User: The target is a bacterial Imm33-like domain-containing protein, possibly just one domain of it.

Target sequence: MNDWDSHVEKQKEICNDYDSLWKPINKDFKVGVSTDLNSDPLNGLRHNSEDGTTGWFIWSGEYEEREDFFKPLCAEHLLRIKPEVIKYLGLDIGFRFLIGKDNYQDVWFDKNVSEI

Starting minibinder, 81 residues: SSSRRVIVIWFMMVAIDNLREEIAAKVGGEENFSEEDKAILAKLEEILAEAIKSDDPEEYERLFEEMKRLVKEHQEKLAAQ

Structure prediction before any mutation:
């Protein structure tokens, strides 16, 4: 089944593989996304959340430090826009991922994320 | 840090969007917003615009706290309707 729950089951494998507690998100809450999600590589990081947010910020290509770089997106909309990222969204606060060409995947904990 | 500013601005945008959605759900669509509903959303957009212009961390953090307080106040009014 290609719905939210099928992607959530994959989160458990990712969390186990990278020694993260499994911390699923509420699919109705917001993620931050760059306007372009089709460049290479695809990045994500999980920051502490505020009400109605997941803590996730996802972008492709080069990060640009400007106030309008991230847009709000209901997390469930990722099913249509970028379903391949959902399996990472169960990683705990402080985790980051980078997805590149040729199935390149890197997942790591970055203690500096919690300092934001 | 400069990353914090981007995050705070994003949080403010989400807070406005979520309040707008909450009001719309309560009243049956944006066409039914009261004058008070319209006024609070306009005020929050002004606060956001001020934060976007600011390079001072104390200022944009204060603006975010003010926004959260105003959102909470309006939510309480909606719940009492």
């Amino acid at each position: 089944m290609n719905d939210w729950d099928s992607h959530v089951e994959k989160q458990k494998e990712i969390c186990n593989d990278y020694d993260s507690l499994w911390k699923p998100i509420n699919k109705d809450f917001k993620v931050g996304v760059s306007t372009d999600l089709n460049s290479d590589p695809l990045n994500g990081l999980r920051h502490n959340s505020e009400d109605g947010t997941t803590g996730w910020f996802i972008w492709s290509g080069e990060y640009e430090e400007r106030e309008d770089f991230f847009k709000p997106l209901c997390a469930e909309h990722l099913l249509r826009i970028k379903p391949e990222v959902i399996k990472y969204l169960g990683l705990d606060i402080g985790f980051r991922f980078l997805i590149g060409k040729d199935n390149y995947q890197d997942v790591w904990f970055d203690k500096n994320v919690s300092e934001i | 840090s400069s990353s914090r500013r981007v995050i705070v601005i994003w949080f403010m945008m989400v807070a406005i969007d979520n309040l707008r959605e909450e009001i719309a759900a309560k009243v049956g669509g944006e066409e039914n917003f009261s004058e008070e509903d319209k006024a609070i959303l306009a005020k929050l957009e002004e606060i956001l615009a001020e934060a976007i212009k600011s390079d001072d961390p104390e200022e944009y953090e204060r603006l975010f706290e003010e926004m959260k307080r105003l959102v909470k106040e309006h939510q309480e009014k909606l719940a009492a309707q």

Where does the binder sit?

Reply: Its first helix lies across target strands and neighbouring loops, a surface mixing nonpolar and charged side chains. The structures and binding changes described here are all computed predictions, not measurements.

User: Binder W10, in that helix, touches target K30, V31, G32, T53, F57, F70, K71 and P72, and hydrogen-bonds to the K71 backbone. Does W10S strengthen predicted binding?

Reply: No, predicted binding gets far weaker, and the binder cannot be placed reliably. Serine is probably too small and polar to cover this largely nonpolar patch. W10 stays.

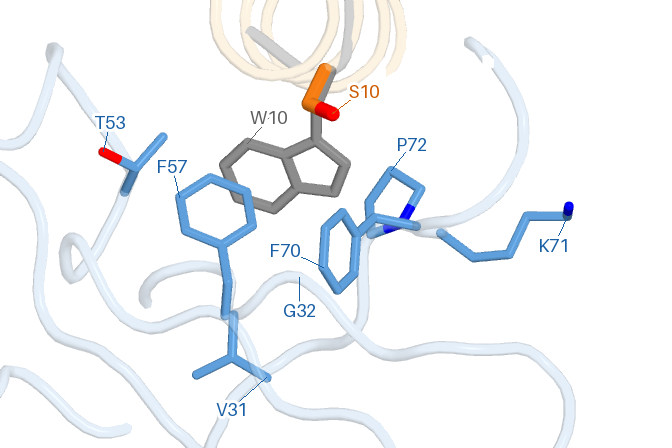
W10S laid onto the earlier pose near target F57, F70 and P72, with the old side chain gray, the new one orange and target residues blue. Here and below, any dashes link polar atoms that lie close in one sampled model; the description keeps to bonds found in a majority of the models.

User: Binder R5, early in the first helix, forms a salt bridge with target E67. Would one anticipate R5K binding less well than the start?

Reply: No, one would anticipate better binding, so R5K is carried forward. Lysine keeps the bridge and also rests against E67. That closer fit may help, though binder R4 and I52 lose their target contacts.

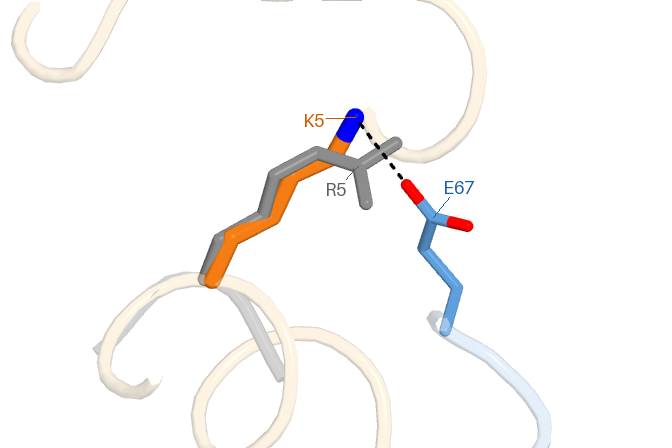
R5K beside target E67.

User: Back at binder W10, on the patch around target F57 and F70, can W10M out-bind the best design so far in the predictions?

Reply: No, it falls far short. Methionine still reaches target G32, F57, F70 and P72, but loses K30, V31, T53 and K71, hydrogen bond included. A slim, flexible chain may fill the space poorly.

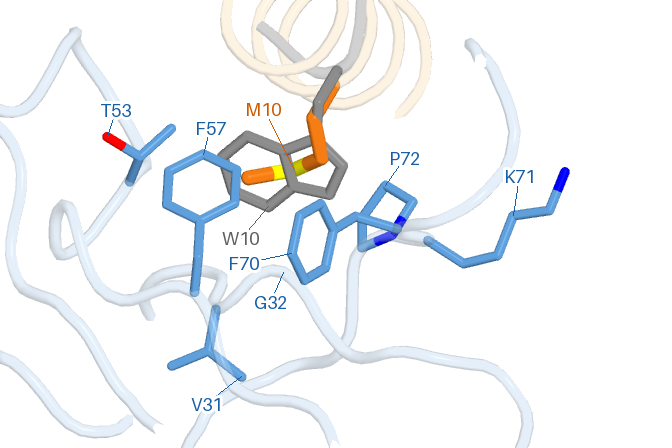
W10M among target G32, F57, F70 and P72.

User: Binder I9, in the first helix, leans on target E67. I'm planning to introduce I9V. What happens to binding?

Reply: Predicted binding stays put, and I9 remains. Valine also reaches E67, so isoleucine's extra carbon seems to add little.

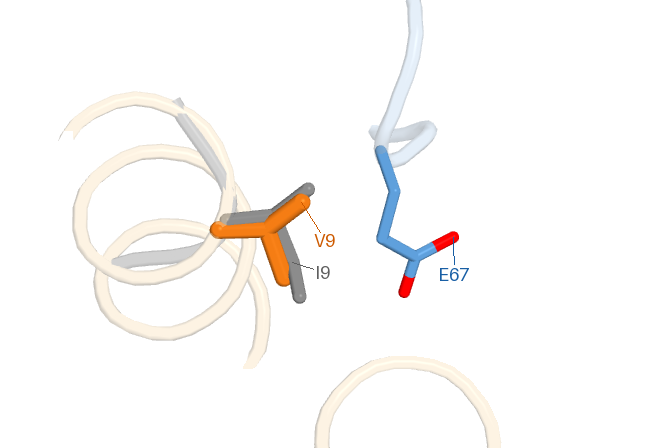
I9V beside target E67.

User: Binder S3, in the opening loop, hydrogen-bonds through its backbone to target E65. Where does S3A land relative to the best design so far?

Reply: On par in the predictions, so S3 stays. Alanine preserves the backbone bond, which plausibly explains the tie, and binder R4 regains target I116.

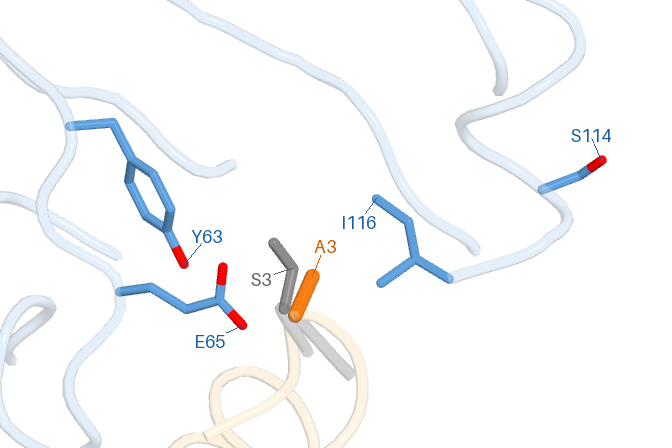
S3A near target Y63, E65 and I116.

User: Next door, binder S2 hydrogen-bonds to target E65 through both backbone and side chain. Briefly: S2P and binding?

Reply: It improves predicted binding and is kept. Proline trades those bonds for contact with target L45, Y63 and F70, and its nonpolar ring probably suits that cluster while stiffening the loop. Binder S1 also gains a hydrogen bond to target R96, and binder R4 meets target I116, while binder V6 leaves target E65 and R66.

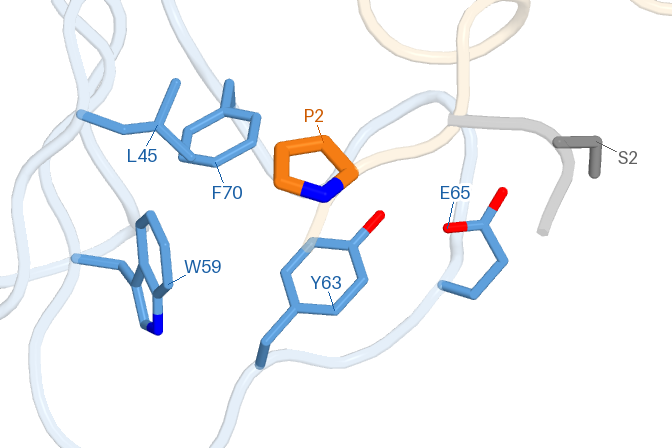
S2P near target L45, Y63, E65 and F70, with the old binder laid onto the new pose.

User: Binder V14, a helical turn beyond W10, touches target K30, T53 and P72. Does V14A strengthen predicted binding?

Reply: Yes, it does, and it joins R5K and S2P. Alanine keeps K30 and P72. Binder F11 shifts from target T53 to H47 and S49, and binder N18 gains a hydrogen bond to the backbone of target G52. The smaller side chain may let the helix settle better.

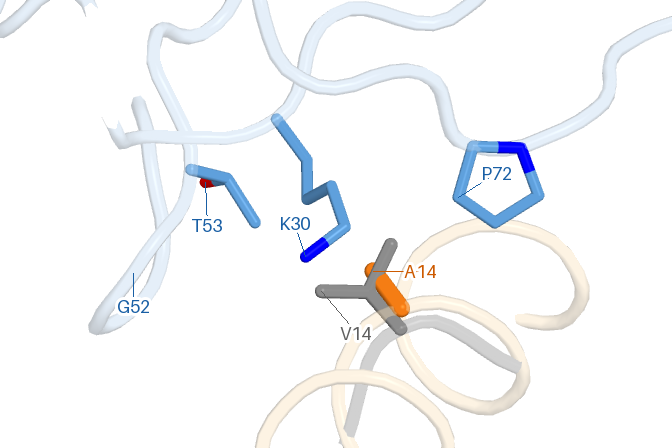
V14A among target K30, G52, T53 and P72.

User: Binder F64, in the third helix, lies against target E50. Would one anticipate F64E binding less well than the best design so far?

Reply: No, comparable binding is anticipated, and F64 stays. Glutamate puts a like charge near E50, but water may screen the repulsion, or new contacts from binder I7 and I52 to target I116 and E67 may offset it.

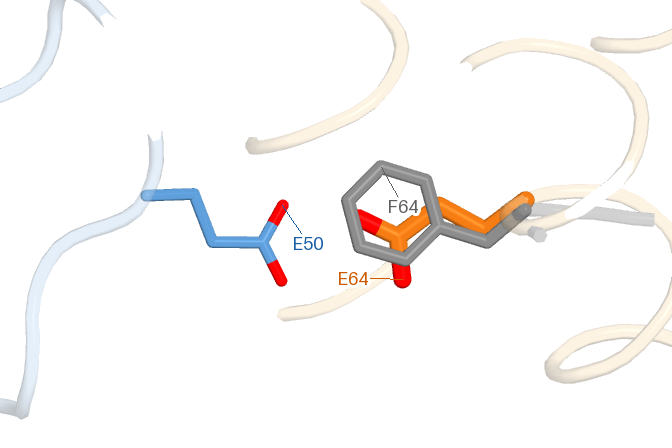
F64E beside target E50.

User: Binder K5 rests on target E67 and pairs with its charge. Can the reversal K5R out-bind the best design so far in the predictions?

Reply: No, it ties, so K5 remains. Arginine keeps the salt bridge without the packing. Lysine's earlier advantage does not show here, suggesting that it depends on the rest of the binder.

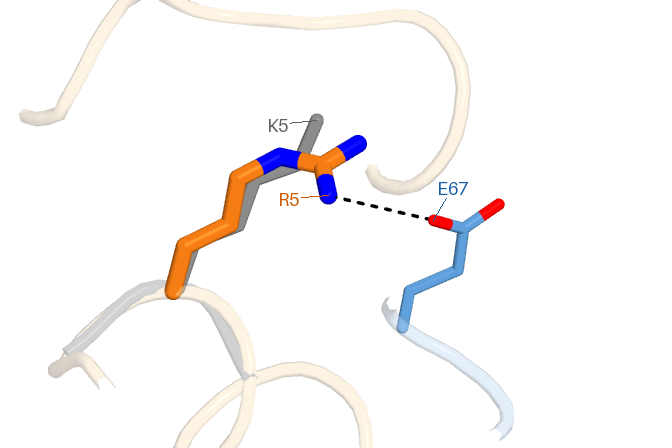
K5R beside target E67.

User: Binder M13, in the first helix, contacts target P72. If I introduce M13V, what happens to binding?

Reply: Modelled binding holds steady, and M13 stays. Valine touches P72 too, so a shorter nonpolar group appears sufficient.

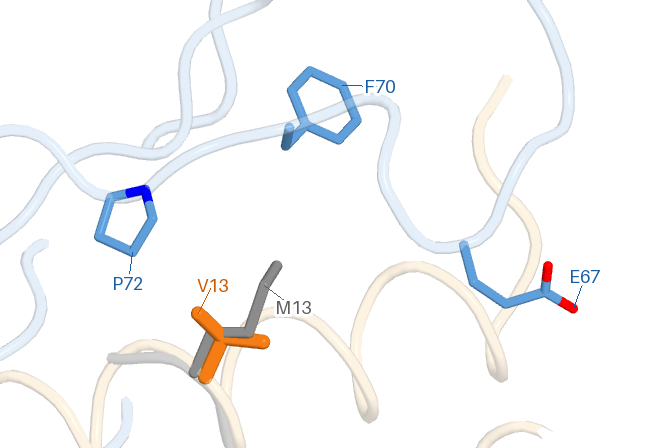
M13V near target E67, F70 and P72.

User: Binder A14 sits against target K30 and P72. Where does A14L land relative to the best design so far?

Reply: Far below it in predicted binding, so A14 stays. Leucine touches only K30, binder M13 loses target P72, and binder F11 slips from target H47 and S49 back to T53. Since alanine also beats valine, bulk here probably keeps the helix from seating.

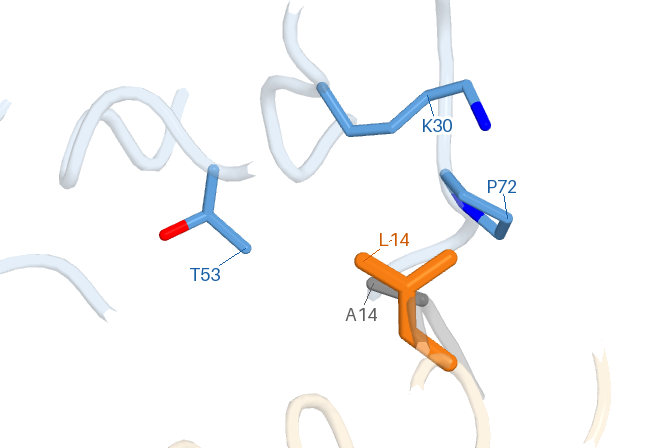
A14L among target K30, T53 and P72.

User: Binder I7, in the first helix, meets target F57. Briefly: I7M and binding?

Reply: The mutation impairs predicted binding and is dropped. Methionine keeps F57 and adds target H47, so the contacts do not readily explain the decline. Ordering a more flexible chain may carry a cost.

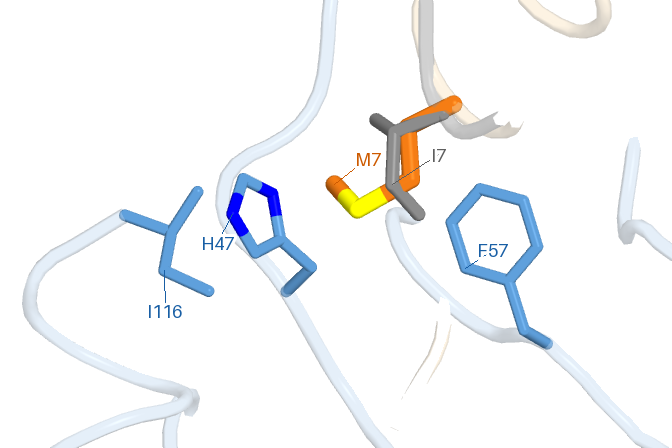
I7M near target H47, F57 and I116.

User: Binder W10 still covers the patch around target F57 and bonds to the K71 backbone. Does W10F strengthen predicted binding?

Reply: No, it stays about the same, and W10 is retained. Phenylalanine touches the same target residues without the hydrogen bond, suggesting that packing matters more than that bond.

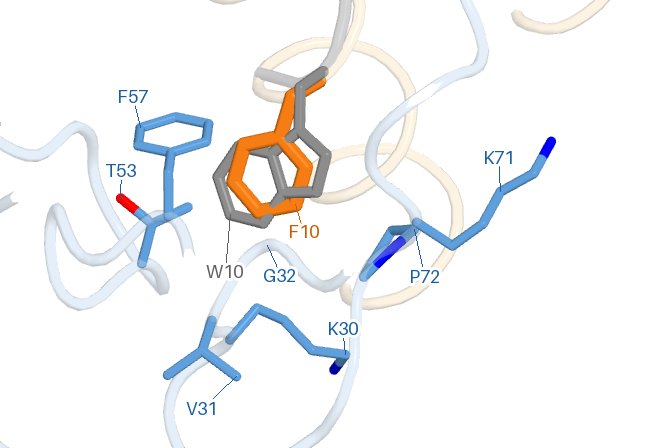
W10F among target K30, F57, K71 and P72.

User: On that same patch, would one anticipate binder W10L binding less well than the best design so far?

Reply: No, similar binding is anticipated, and W10 again stays. Leucine reaches target G32, F57, F70, K71 and P72, so an aromatic ring seems optional. Methionine's contacts lack only K71, which hardly explains its much poorer result. Leucine's branched shape may help, but the methionine variant also lacks S2P and V14A, so the comparison is indirect.

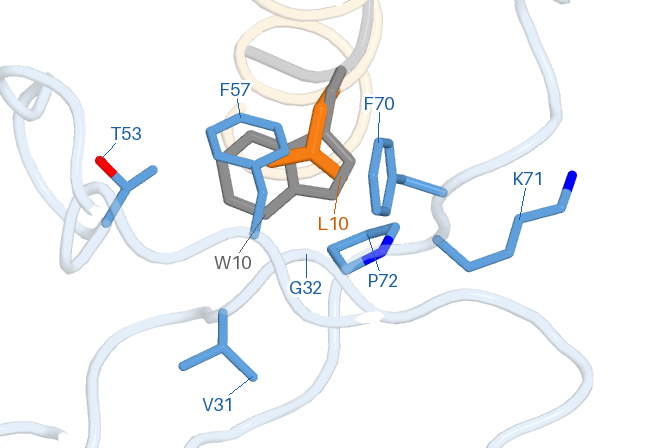
W10L among target G32, F57, F70, K71 and P72.

User: Binder F11, in the first helix, lies along target loop residues H47, S49 and E50. My next step is F11D. What happens to binding?

Reply: Predicted binding decreases sharply, with no trustworthy arrangement of the complex, so F11 stays. Aspartate removes the broad ring and would bring negative charge near E50. Either could be responsible.

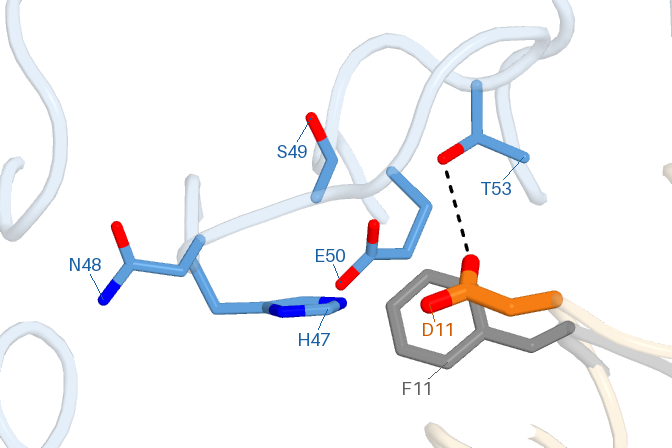
F11D near target H47, S49, E50 and T53.

User: Returning to binder I7 and its contact with target F57, where does I7F land relative to the best design so far?

Reply: Level with it in the predictions, so I7 remains. The ring reaches target L45, H47, F57 and I116, but binder S1 loses its bond to target R96, and binder F11 loses target S49. The gains and losses may cancel.

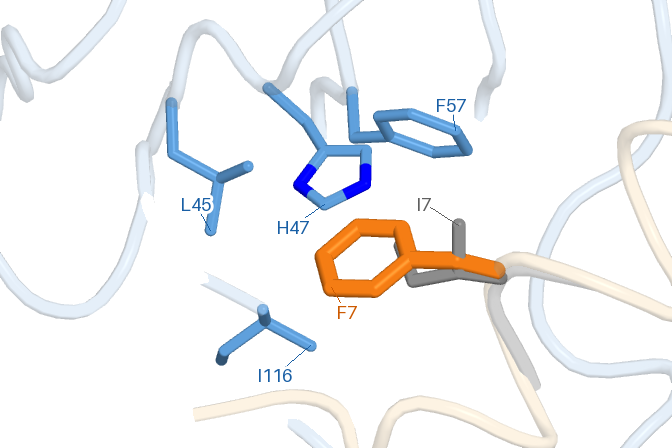
I7F among target L45, H47, F57 and I116.

User: Binder D17, farther along the first helix, only grazes target K30 and P72. Briefly: D17Q and binding?

Reply: No appreciable effect is predicted, and D17 stays. Glutamine makes fuller contact with K30, but that apparently adds little.

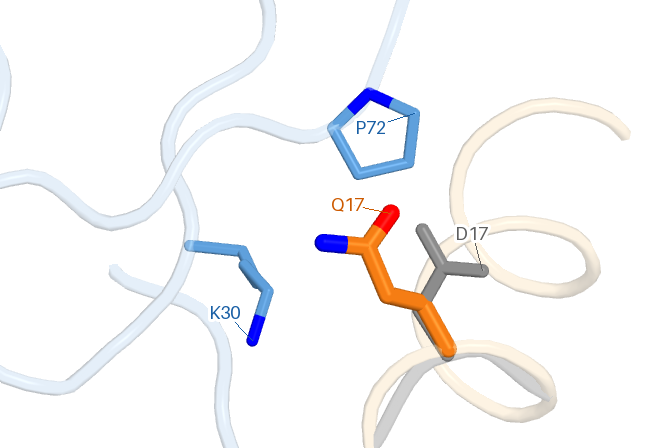
D17Q near target K30 and P72.

User: Binder V6, early in that helix, touches target F70. Does V6I strengthen predicted binding?

Reply: No, it is about the same, so V6 remains. Isoleucine keeps F70 and extends to target E65, R66 and E67. That charged loop probably offers little reward for extra nonpolar surface.

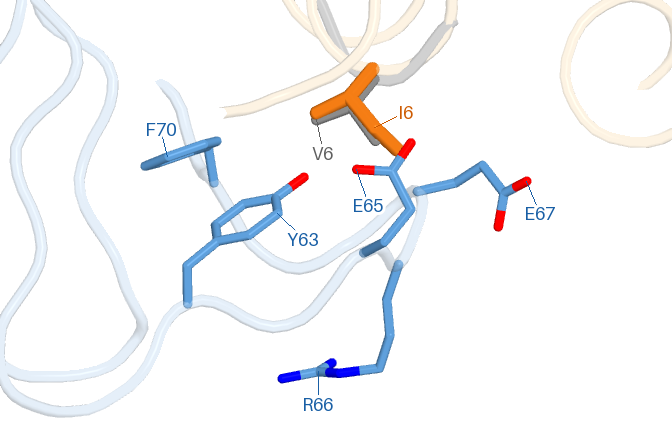
V6I near target E65, R66, E67 and F70.

User: Given binder D17's slight contact with target K30 and P72, would one anticipate D17A binding less well than the best design so far?

Reply: No, comparable binding is anticipated, and the mutation is not kept. Alanine merely brushes K30. With glutamine also tying, the negative charge here seems dispensable.

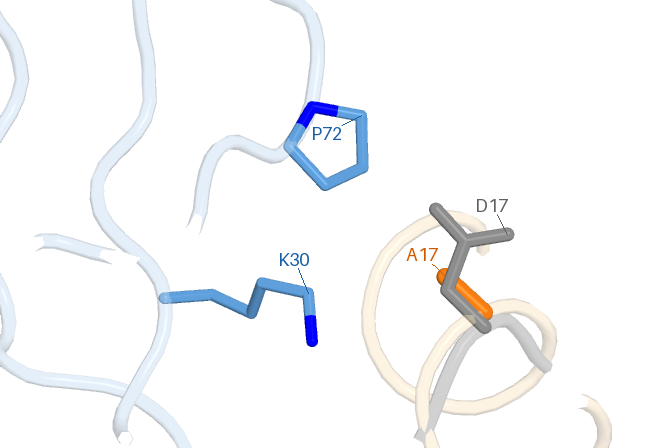
D17A near target K30 and P72.

User: Which design ranks best overall?

Reply: The one carrying S2P, R5K and V14A. It has a confidently modelled interface and is predicted to bind far better than the start.

Its sequence: SPSRKVIVIWFMMAAIDNLREEIAAKVGGEENFSEEDKAILAKLEEILAEAIKSDDPEEYERLFEEMKRLVKEHQEKLAAQ

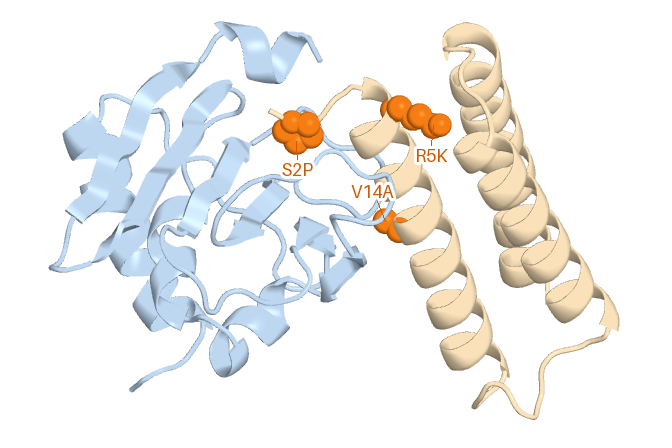
The whole final complex, with the target pale blue, the binder pale orange and the side chains changed by S2P, R5K and V14A as orange spheres.

User: What does this target want from a binder?

Reply: The predictions favor a helix anchored by binder positions 10 and 11. Position 10 takes tryptophan, phenylalanine or leucine against target F57, F70 and P72, while phenylalanine at 11 covers the target loop around H47. They also favor a small alanine at binder position 14, proline at 2 against target L45, Y63 and F70, and isoleucine or phenylalanine at 7. Lysine or arginine at binder position 5 pairs with target E67. Binder positions 3, 6, 9, 13, 17 and 64 tolerate the mutations tried, and extra contacts alone do not ensure a gain.

The predictions argue against serine or methionine at binder position 10, aspartate at 11, a bulky leucine at 14 and, less strongly, methionine at 7.